An antibody Fv against a Pseudomonas toxin, mutant by mutant

The starting design was an antibody Fv whose heavy chain (HC) and light chain (LC) sat against a strand-rich surface of a Pseudomonas toxin-antitoxin toxin family protein. All structures and binding outcomes here were computed by a predictive model, not measured. Numbering runs sequentially along each chain.

Target: MDVLKRDRFDEACRRHPTCSNALKTCYRVLCALEPENYNDLGAALGNRLDLFKPRSEAGWVVIDIGGNKLRLIAGINYERQKLYVEHIYTHAEYDVADDWYARNSQGVKP

Starting design: VH: QVQLLESGAVLARPGTSVKISCKASGFTNTDYYIHWVKQRPGQGLEWIGGNYLGNGKAMYDPKFQGRVTITADTSTSTVFMELSSLRSEDTAVYYCARNLFPDLDYWGQGTLVTVSS VL: DIQMTQSPSSLSASVGDRVTITCKASQDIDNLLSWYQQKPEKAPKSLIYYADILEDGVPSRFSGSGSGTDYTLTISSLQPEDFATYYCLQLYSPLLTFGGGTKVEIK

The two are predicted to dock like this:
């Protein structure tokens, strides 16, 4: 896939030097993959891949990097074969973001 | 051919309902939204709501909540918009558009709904 | 609800002019902004998505820029076919919001 906003990987490498090899490996793997859908991507990534539940219908995923140290939140367009890096968070940052997106994921307000 | 084809123009009376359709053809799956967008004569674009074809769930702008129902038939890849209690300000062109992250990449041709007494 | 303030509402320009249209979001929308062109009595057409990525087949004179709350569409050298109305759209919220539109007219 074409992995967009690569600078977010580069920033993550600078902020988390102990995860630099895992980040570079993740980037290379994602660039090399050509998944047709979420299930096909899951076959390649295994238990590192999950849906980003607040935006799962919009095609957002969570990818575990560095043995649960970092979490990549990304949107994927399988037709264009593009992955859009939204955030690379620590576990604590991810929990705050997950809460925020969950509260702001409703399309209808009472 | 990848396209969104909307149903034909409708002439309706105030207080009645209208149901228009948007058929998606040539797409390979159902993991996307179909949104409805209103444009009054000489006015801008206004989002009404949408339906995720993967599970048939709808979402709405609060301004239209209670008067609009957006449904999907996933077997035919067709999304419907029903607007009830029609008023003169509902006279508009109604577009459907496909949302596949991160944009609205395909648009229907528009359906003119005219509400007159 | 994310408000999109698009400016100007209209402008007059000549062929060859540089045209700049802005959209300001009421909160950070993380580059999830697209630009559409609409000609009279036609459906909108996608120009730019994800703030700065050109849709296939769109001329290179169109460009997008910005981040956070402030986004810009630029036409580097206006052509006769570019006289149209332009809209931004935020797709960060599940509740989609269009800008008010910018009508680009011939001077």
């Amino acid at each position: 896939m074409d992995v967009l906003k690569r600078d977010r990987f580069d920033e993550a490498c600078r902020r988390h030097p102990t995860c630099s090899n895992a980040l570079k490996t993740c980037y290379r793997v994602l660039c090399a993959l050509e998944p047709e859908n979420y299930n096909d991507l899951g076959a390649a990534l295994g238990n590192r891949l999950d849906l980003f539940k607040p935006r799962s219908e919009a095609g957002w995923v969570v990818i575990d990097i560095g043995g649960n140290k970092l979490r990549l939140i990304a949107g994927i367009n399988y037709e264009r074969q593009k992955l859009y890096v939204e955030h690379i968070y620590t576990h604590a940052e991810y929990d705050v973001a997950d809460d925020w997106y969950a509260r702001n994921s409703q399309g209808v307000k009472p | 051919q990848v396209q969104l084809l909307e149903s034909g123009a409708v002439l309706a009376r105030p207080g009645t309902s209208v149901k228009i359709s948007c058929k998606a053809s040539g797409f390979t799956n159902t993991d996307y939204y179909i949104h409805w967008v209103k444009q009054r004569p000489g006015q801008g674009l206004e989002w009404i709501g949408g339906n995720y074809l993967g599970n048939g769930k709808a979402m709405y702008d609060p301004k239209f909540q209670g008067r609009v129902t957006i449904t999907a038939d996933t077997s035919t890849s067709t999304v419907f918009m029903e607007l009830s209690s029609l008023r003169s300000e509902d006279t508009a062109v109604y577009y459907c558009a496909r949302n596949l992250f991160p944009d609205l990449d395909y648009w229907g041709q528009g359906t003119l709904v005219t509400v007159s007494s | 609800d994310i408000q999109m303030t698009q400016s100007p509402s209209s402008l007059s320009a000549s062929v060859g002019d540089r045209v700049t249209i802005t959209c300001k979001a009421s909160q950070d929308i993380d580059n999830l902004l697209s630009w559409y062109q609409q000609k009279p009595e036609k459906a909108p057409k996608s120009l730019i998505y994800y703030a700065d990525i050109l849709e296939d087949g769109v001329p290179s004179r169109f460009s997008g820029s910005g981040s956070g709350t402030d986004y810009t569409l630029t036409i580097s050298s206006l052509q006769p076919e570019d006289f149209a109305t332009y809209y931004c759209l935020q797709l960060y919220s599940p509740l989609l919001t269009f800008g008010g539109g910018t009508k680009v007219e011939i001077k």

HC Phe101, in CDR-H3, lay against target Ala58, Trp60, Gly75 and Tyr84, with HC Pro102 also on Tyr84. HC Tyr33, Tyr52 and Asn55 gathered around target Glu57. Salt bridges joined HC Arg98 to target Glu79, and HC Asp103 and LC Glu55 to target Arg80. The LC also reached target Lys5, Glu86 and the C-terminal region. Each mutant was built on the running best, initially this design, and compared with it.

HC Y33E/N55S came out far behind in the prediction. Both original residues had hydrogen-bonded to target Glu57, and the mutant could not be placed reliably. A glutamate facing another glutamate may have been repelled, though the shorter serine could also have contributed.

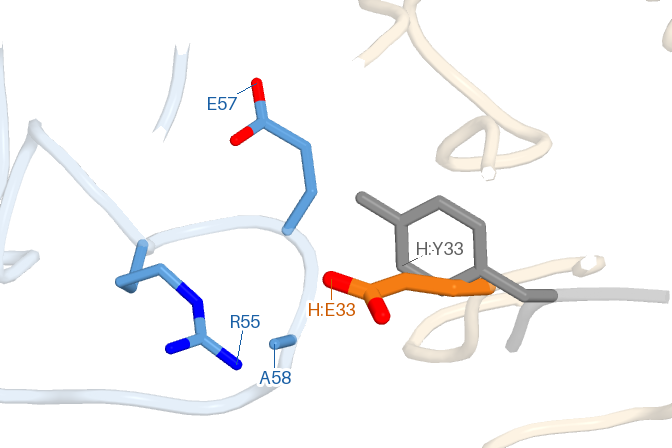
HC Y33E near target Arg55, Glu57 and Ala58, with the old side chain gray, the new one orange and target residues blue. Here and below, any dashes link polar atoms that lie close in one sampled model; the description keeps to bonds found in a majority of the models.

HC Y52F/R98K was predicted to weaken binding. Phenylalanine still rested against target Glu57, and lysine preserved the salt bridge to target Glu79. The contacts therefore did not explain the loss.

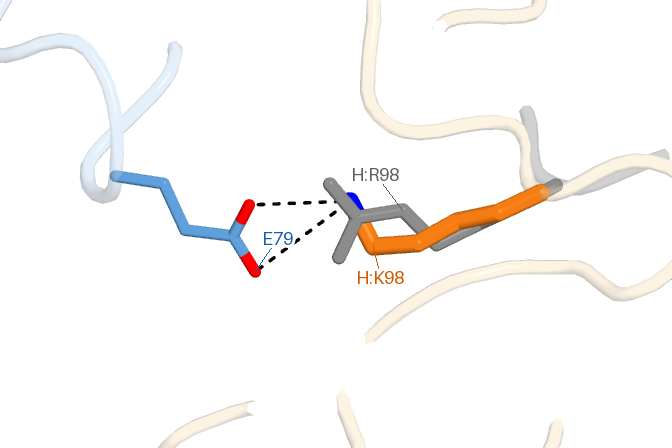
HC R98K beside target Glu79.

HC Y52N/D103E fell behind in the prediction. Glutamate maintained the salt bridge to target Arg80, but asparagine lost the hold that the tyrosine ring had on target Glu57. HC Phe101 also slipped off target Tyr84. New LC contacts with target Trp60, Trp100 and Tyr101 apparently did not compensate.

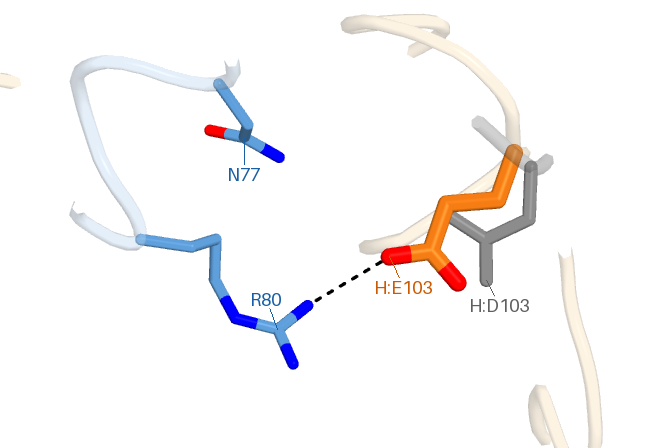
HC D103E with target Asn77 and Arg80.

HC D103S was predicted to weaken binding sharply, and no dependable pose emerged. Neutral serine could not replace the aspartate's salt bridge to target Arg80, suggesting that this pairing helped seat the starting CDR-H3 loop.

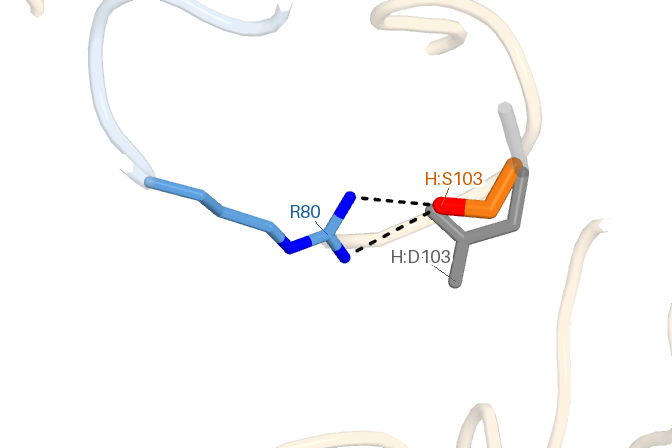
HC D103S beside target Arg80.

HC M59L/F101D with LC L32F came out far behind in the prediction, with an uncertain placement. HC Met59 had only grazed target Gly107, and LC Leu32 had touched target Trp60. Putting a charge into the largely nonpolar site of HC Phe101 was a plausible cause, but it was not tested alone.

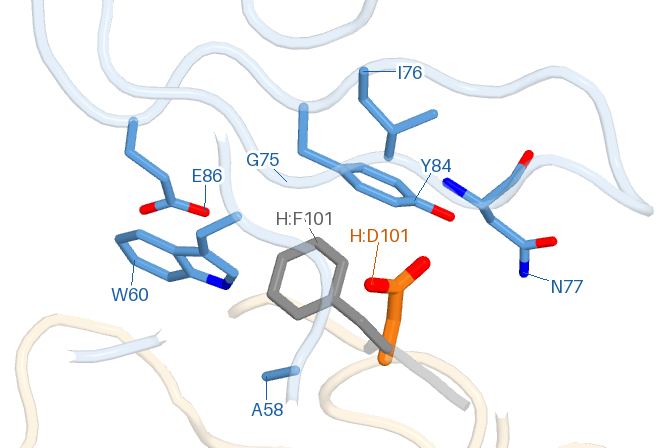
HC F101D among target Ala58, Trp60, Gly75, Ile76, Asn77, Tyr84 and Glu86.

For HC R98H/P102T with LC E55T, the prediction was much weaker binding and no trustworthy pose. These mutations replaced salt-bridge partners of target Glu79 and Arg80 with largely uncharged residues and removed the proline lying on target Tyr84. Their separate costs could not be told apart.

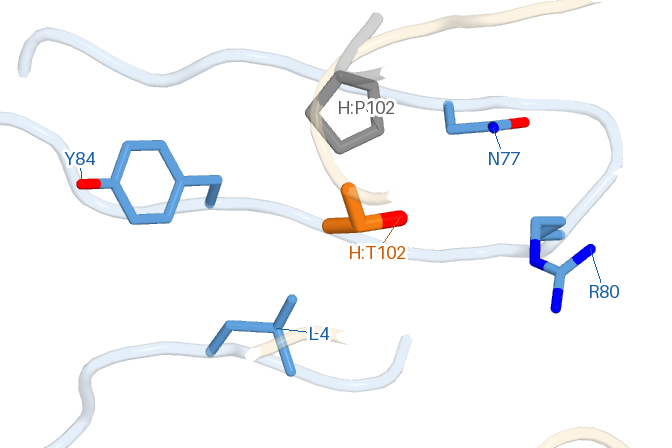
HC P102T with target Leu4, Asn77, Arg80 and Tyr84.

HC Y52A came out behind in the prediction. Alanine no longer reached target Glu57, and HC Tyr33 and Asn55 lost their hydrogen bonds to that residue too. The ring thus seemed to organize its neighbors as well as make its own contact.

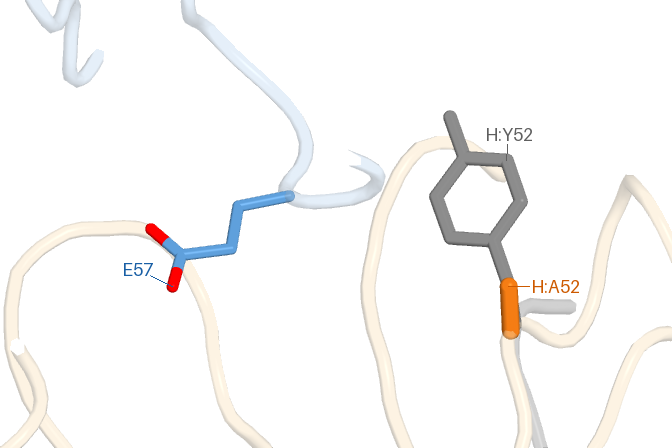
HC Y52A beside target Glu57.

HC P102K with LC E55D was predicted to weaken binding greatly. The aspartate still paired with target Arg80, but the lysine left target Tyr84 and only brushed target Gln106. The Fv shifted, gaining CDR-H1 contacts with target Glu79 while losing hydrogen bonds to target Glu57. A long, charged side chain probably fitted poorly where compact proline had been.

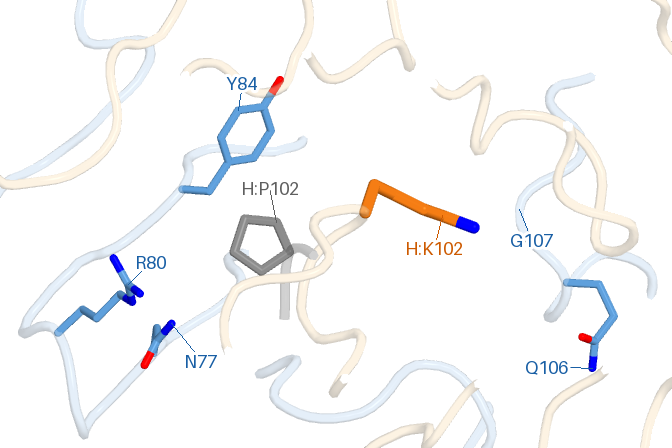
HC P102K with target Asn77, Arg80, Tyr84, Gln106 and Gly107.

HC D105Y with LC Y50M/E55D left predicted binding about the same. The new tyrosine lay against target Arg80 and removed a negative charge near target Glu79. The methionine touched target Trp60 and Tyr84 but gave up the hydrogen bond from LC Tyr50 to target Glu86, so gains and losses may have cancelled. LC Asp55 again paired with Arg80, and its tolerance here pointed toward HC P102K as the previous mutant's problem.

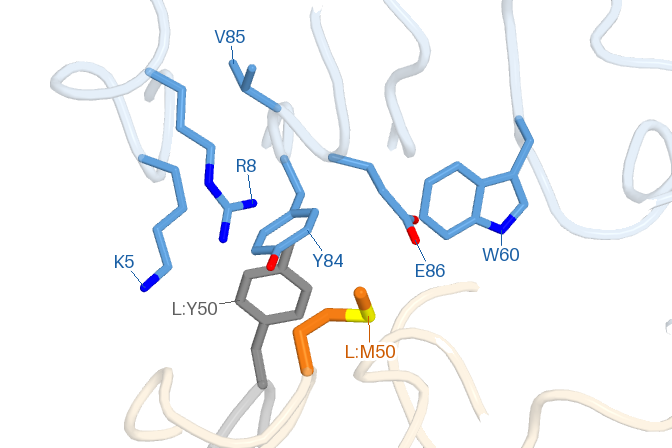
LC Y50M with target Lys5, Arg8, Trp60, Tyr84, Val85 and Glu86.

The prediction put HC N55L/F101Y behind the running best. Tyrosine retained the phenylalanine's contacts and added a hydrogen bond to target Glu86. However, leucine lost the asparagine's bond to target Glu57, and LC Leu32 came away from target Trp60. An extra hydrogen bond did not guarantee a better design.

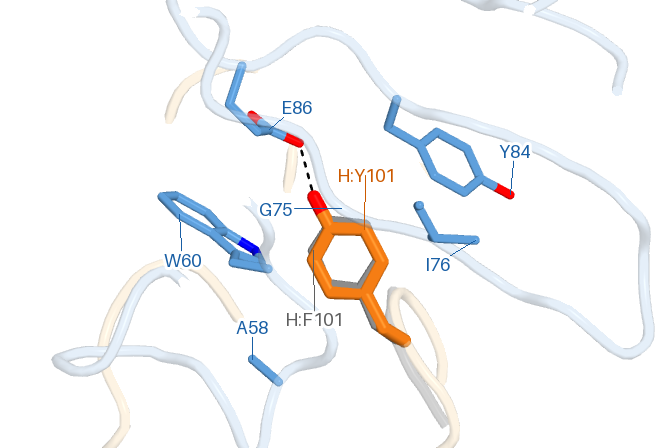
HC F101Y among target Ala58, Trp60, Gly75, Ile76, Tyr84 and Glu86.

HC F101A/D103L with LC Y49F came out roughly level in the prediction. Alanine still touched target Gly75 and Tyr84 and made a backbone hydrogen bond with target Ala58. Leucine gave up the salt bridge to target Arg80, while LC Phe49 lay against target Leu4 and Tyr84. HC Phe27 and Thr28 picked up target Glu79, perhaps offsetting the losses. Neither the ring at HC 101 nor the charge at HC 103 was indispensable in this combination, despite the result for HC D103S.

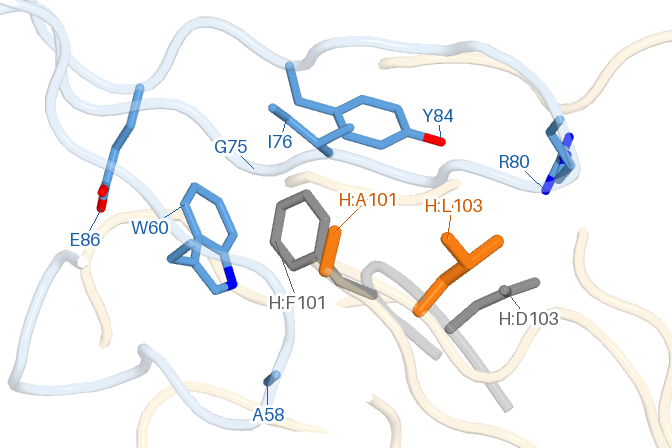
HC F101A/D103L with target Ala58, Trp60, Gly75, Ile76, Arg80, Tyr84 and Glu86.

LC P94G made no real difference to predicted binding. The proline had rested against target Ser105 and Gln106, whereas glycine made no lasting contact. That contact apparently contributed little.

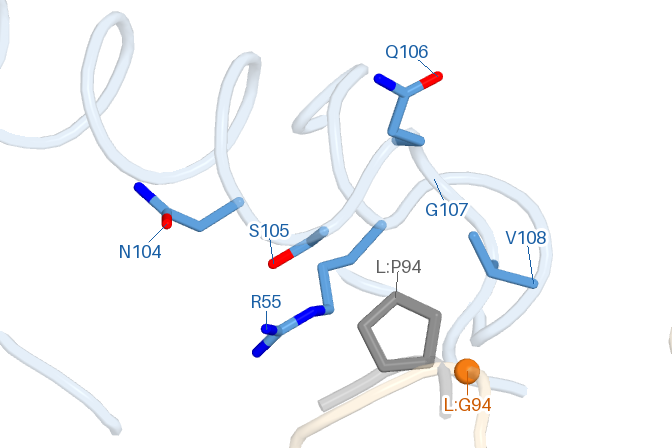
LC P94G with target Arg55, Asn104, Ser105, Gln106, Gly107 and Val108.

With LC Y49T/D52N, predicted binding was essentially unchanged. Threonine lost most of the tyrosine's contact with target Arg80 and Tyr84, and asparagine gave up the salt bridge to target Lys5. Compensation may have come from a new backbone hydrogen bond between LC Tyr50 and Lys5, and a salt bridge between LC Asp56 and target Lys82.

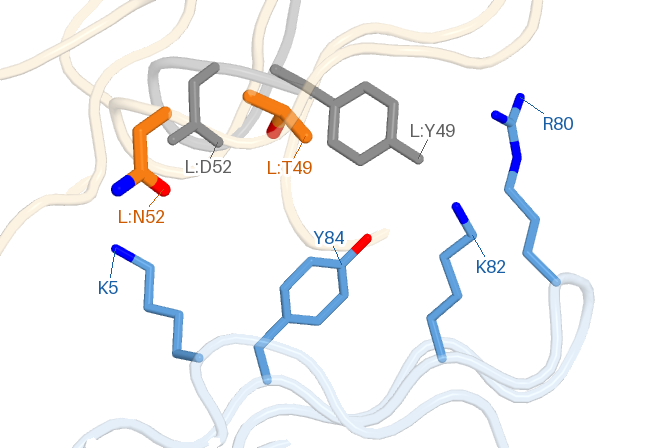
LC Y49T/D52N with target Lys5, Arg80, Lys82 and Tyr84.

LC Y49G also drew level in the prediction. This framework position lost its target contacts entirely, suggesting that its ring was dispensable. HC Asp105 took over from HC Asp103 in pairing with target Arg80, and LC Tyr50 gained a hydrogen bond to target Arg8.

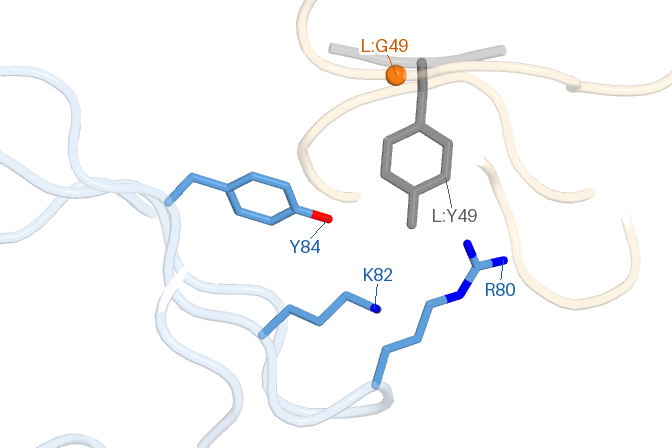
LC Y49G with target Arg80, Lys82 and Tyr84.

LC D30N/Y92R came out ahead in the prediction and became the running best. LC Asp30, in CDR-L1, had hydrogen-bonded to target His87 but sat close to the like charge of target Glu86. Neutral asparagine instead bonded to Glu86, its backbone and target Arg8. The arginine kept the tyrosine's contact with target Trp100, though not those with Arg55 and Tyr101. Nearby, LC Leu32 and Tyr50 gained contacts with target Glu86 and the Val85 backbone, respectively. Relief of repulsion was a likely explanation, although neither mutation was tested alone.

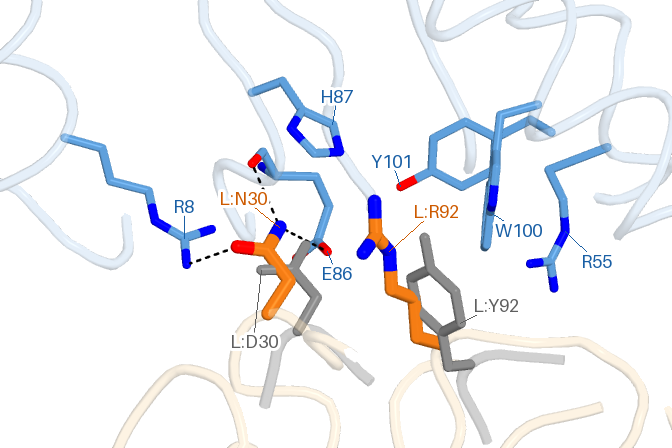
LC D30N/Y92R with target Arg8, Arg55, Glu86, His87, Trp100 and Tyr101.

HC P102T was predicted to weaken binding relative to this new running best. Threonine still touched target Tyr84, but HC Phe101 lost its backbone hydrogen bond to target Asn77, and HC Leu100 left target Glu79. Proline restricts the backbone, so it may have held the loop in a shape that suited its neighbors.

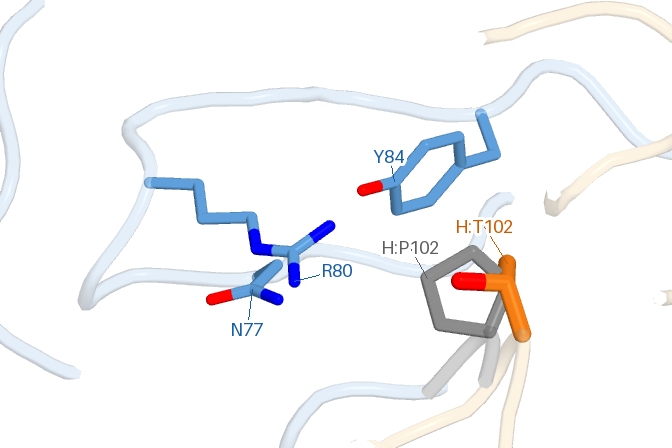
HC P102T beside target Asn77, Arg80 and Tyr84.

LC S93G was predicted to strengthen binding and was carried forward. Serine had grazed target Asn104, and glycine only grazed Asn104 and Arg55. These faint contacts did not explain the gain, though extra backbone freedom in CDR-L3 might have helped.

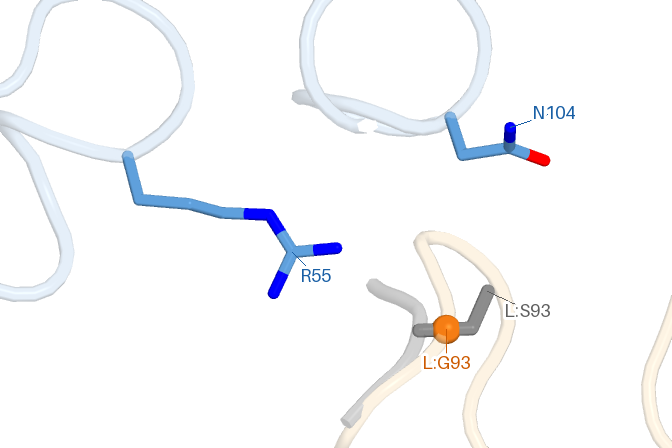
LC S93G near target Arg55 and Asn104.

HC Y32F/A58T with LC P94G moved ahead in the prediction and became the running best. HC position 32 had no steady contact before or after, and HC Thr58 newly brushed target Gly107. LC Gly94 traded the proline's contacts with target Asn104 and Ser105 for a backbone-to-backbone hydrogen bond with Asn104, while LC Arg92 reached target Tyr101. LC P94G alone had changed little in the starting design, so the gain may have depended on the remodelled CDR-L3 or on the HC mutations.

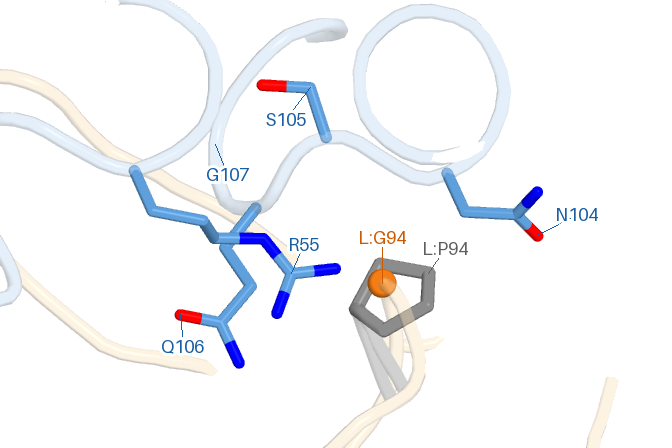
LC P94G with target Arg55, Asn104, Ser105, Gln106 and Gly107.

The best design overall carried HC Y32F/A58T and LC D30N/Y92R/S93G/P94G. It came out far ahead of the start in the prediction, with a confidently modelled interface.

Final design: VH: QVQLLESGAVLARPGTSVKISCKASGFTNTDFYIHWVKQRPGQGLEWIGGNYLGNGKTMYDPKFQGRVTITADTSTSTVFMELSSLRSEDTAVYYCARNLFPDLDYWGQGTLVTVSS VL: DIQMTQSPSSLSASVGDRVTITCKASQDINNLLSWYQQKPEKAPKSLIYYADILEDGVPSRFSGSGSGTDYTLTISSLQPEDFATYYCLQLRGGLLTFGGGTKVEIK

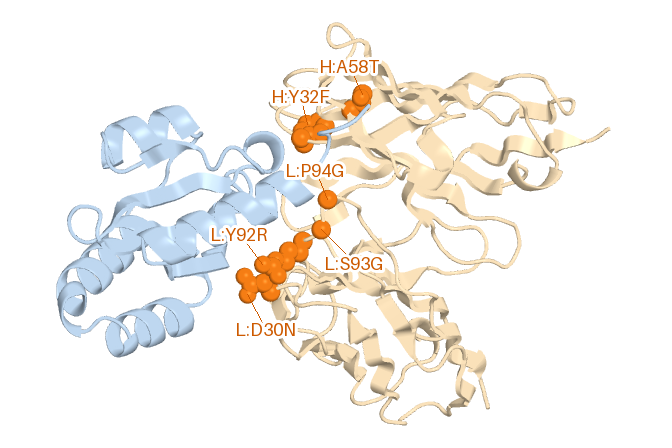
The final complex, with the target pale blue, the binder pale orange and side chains that differ from the start as orange spheres.

For this target, the predictions favored keeping the HC core intact. That meant Phe101 against target Trp60, Gly75 and Tyr84, proline at HC 102, and Tyr33, Tyr52 and Asn55 around target Glu57. They also favored complementary charges, with HC Arg98 facing target Glu79 and acidic residues at HC 103 and LC 55 facing target Arg80. Some of these contacts could be lost when others formed, while LC 49 tolerated large and small residues alike.

The predicted gains came with a neutral hydrogen-bonding residue at LC 30 beside target Glu86 and Arg8, arginine at LC 92 against target Trp100 and Tyr101, and glycines at LC 93 and 94, whose backbones bonded to target Gln106 and Asn104 in the final design. Of these, only Gly93 showed a benefit on its own. The predictions argued against shrinking HC Tyr52, replacing HC Pro102 or putting serine at HC 103. More tentatively, since those mutations came in groups, they also disfavored acidic residues facing target Glu57 or Glu86 and a charge in the nonpolar site beside target Trp60.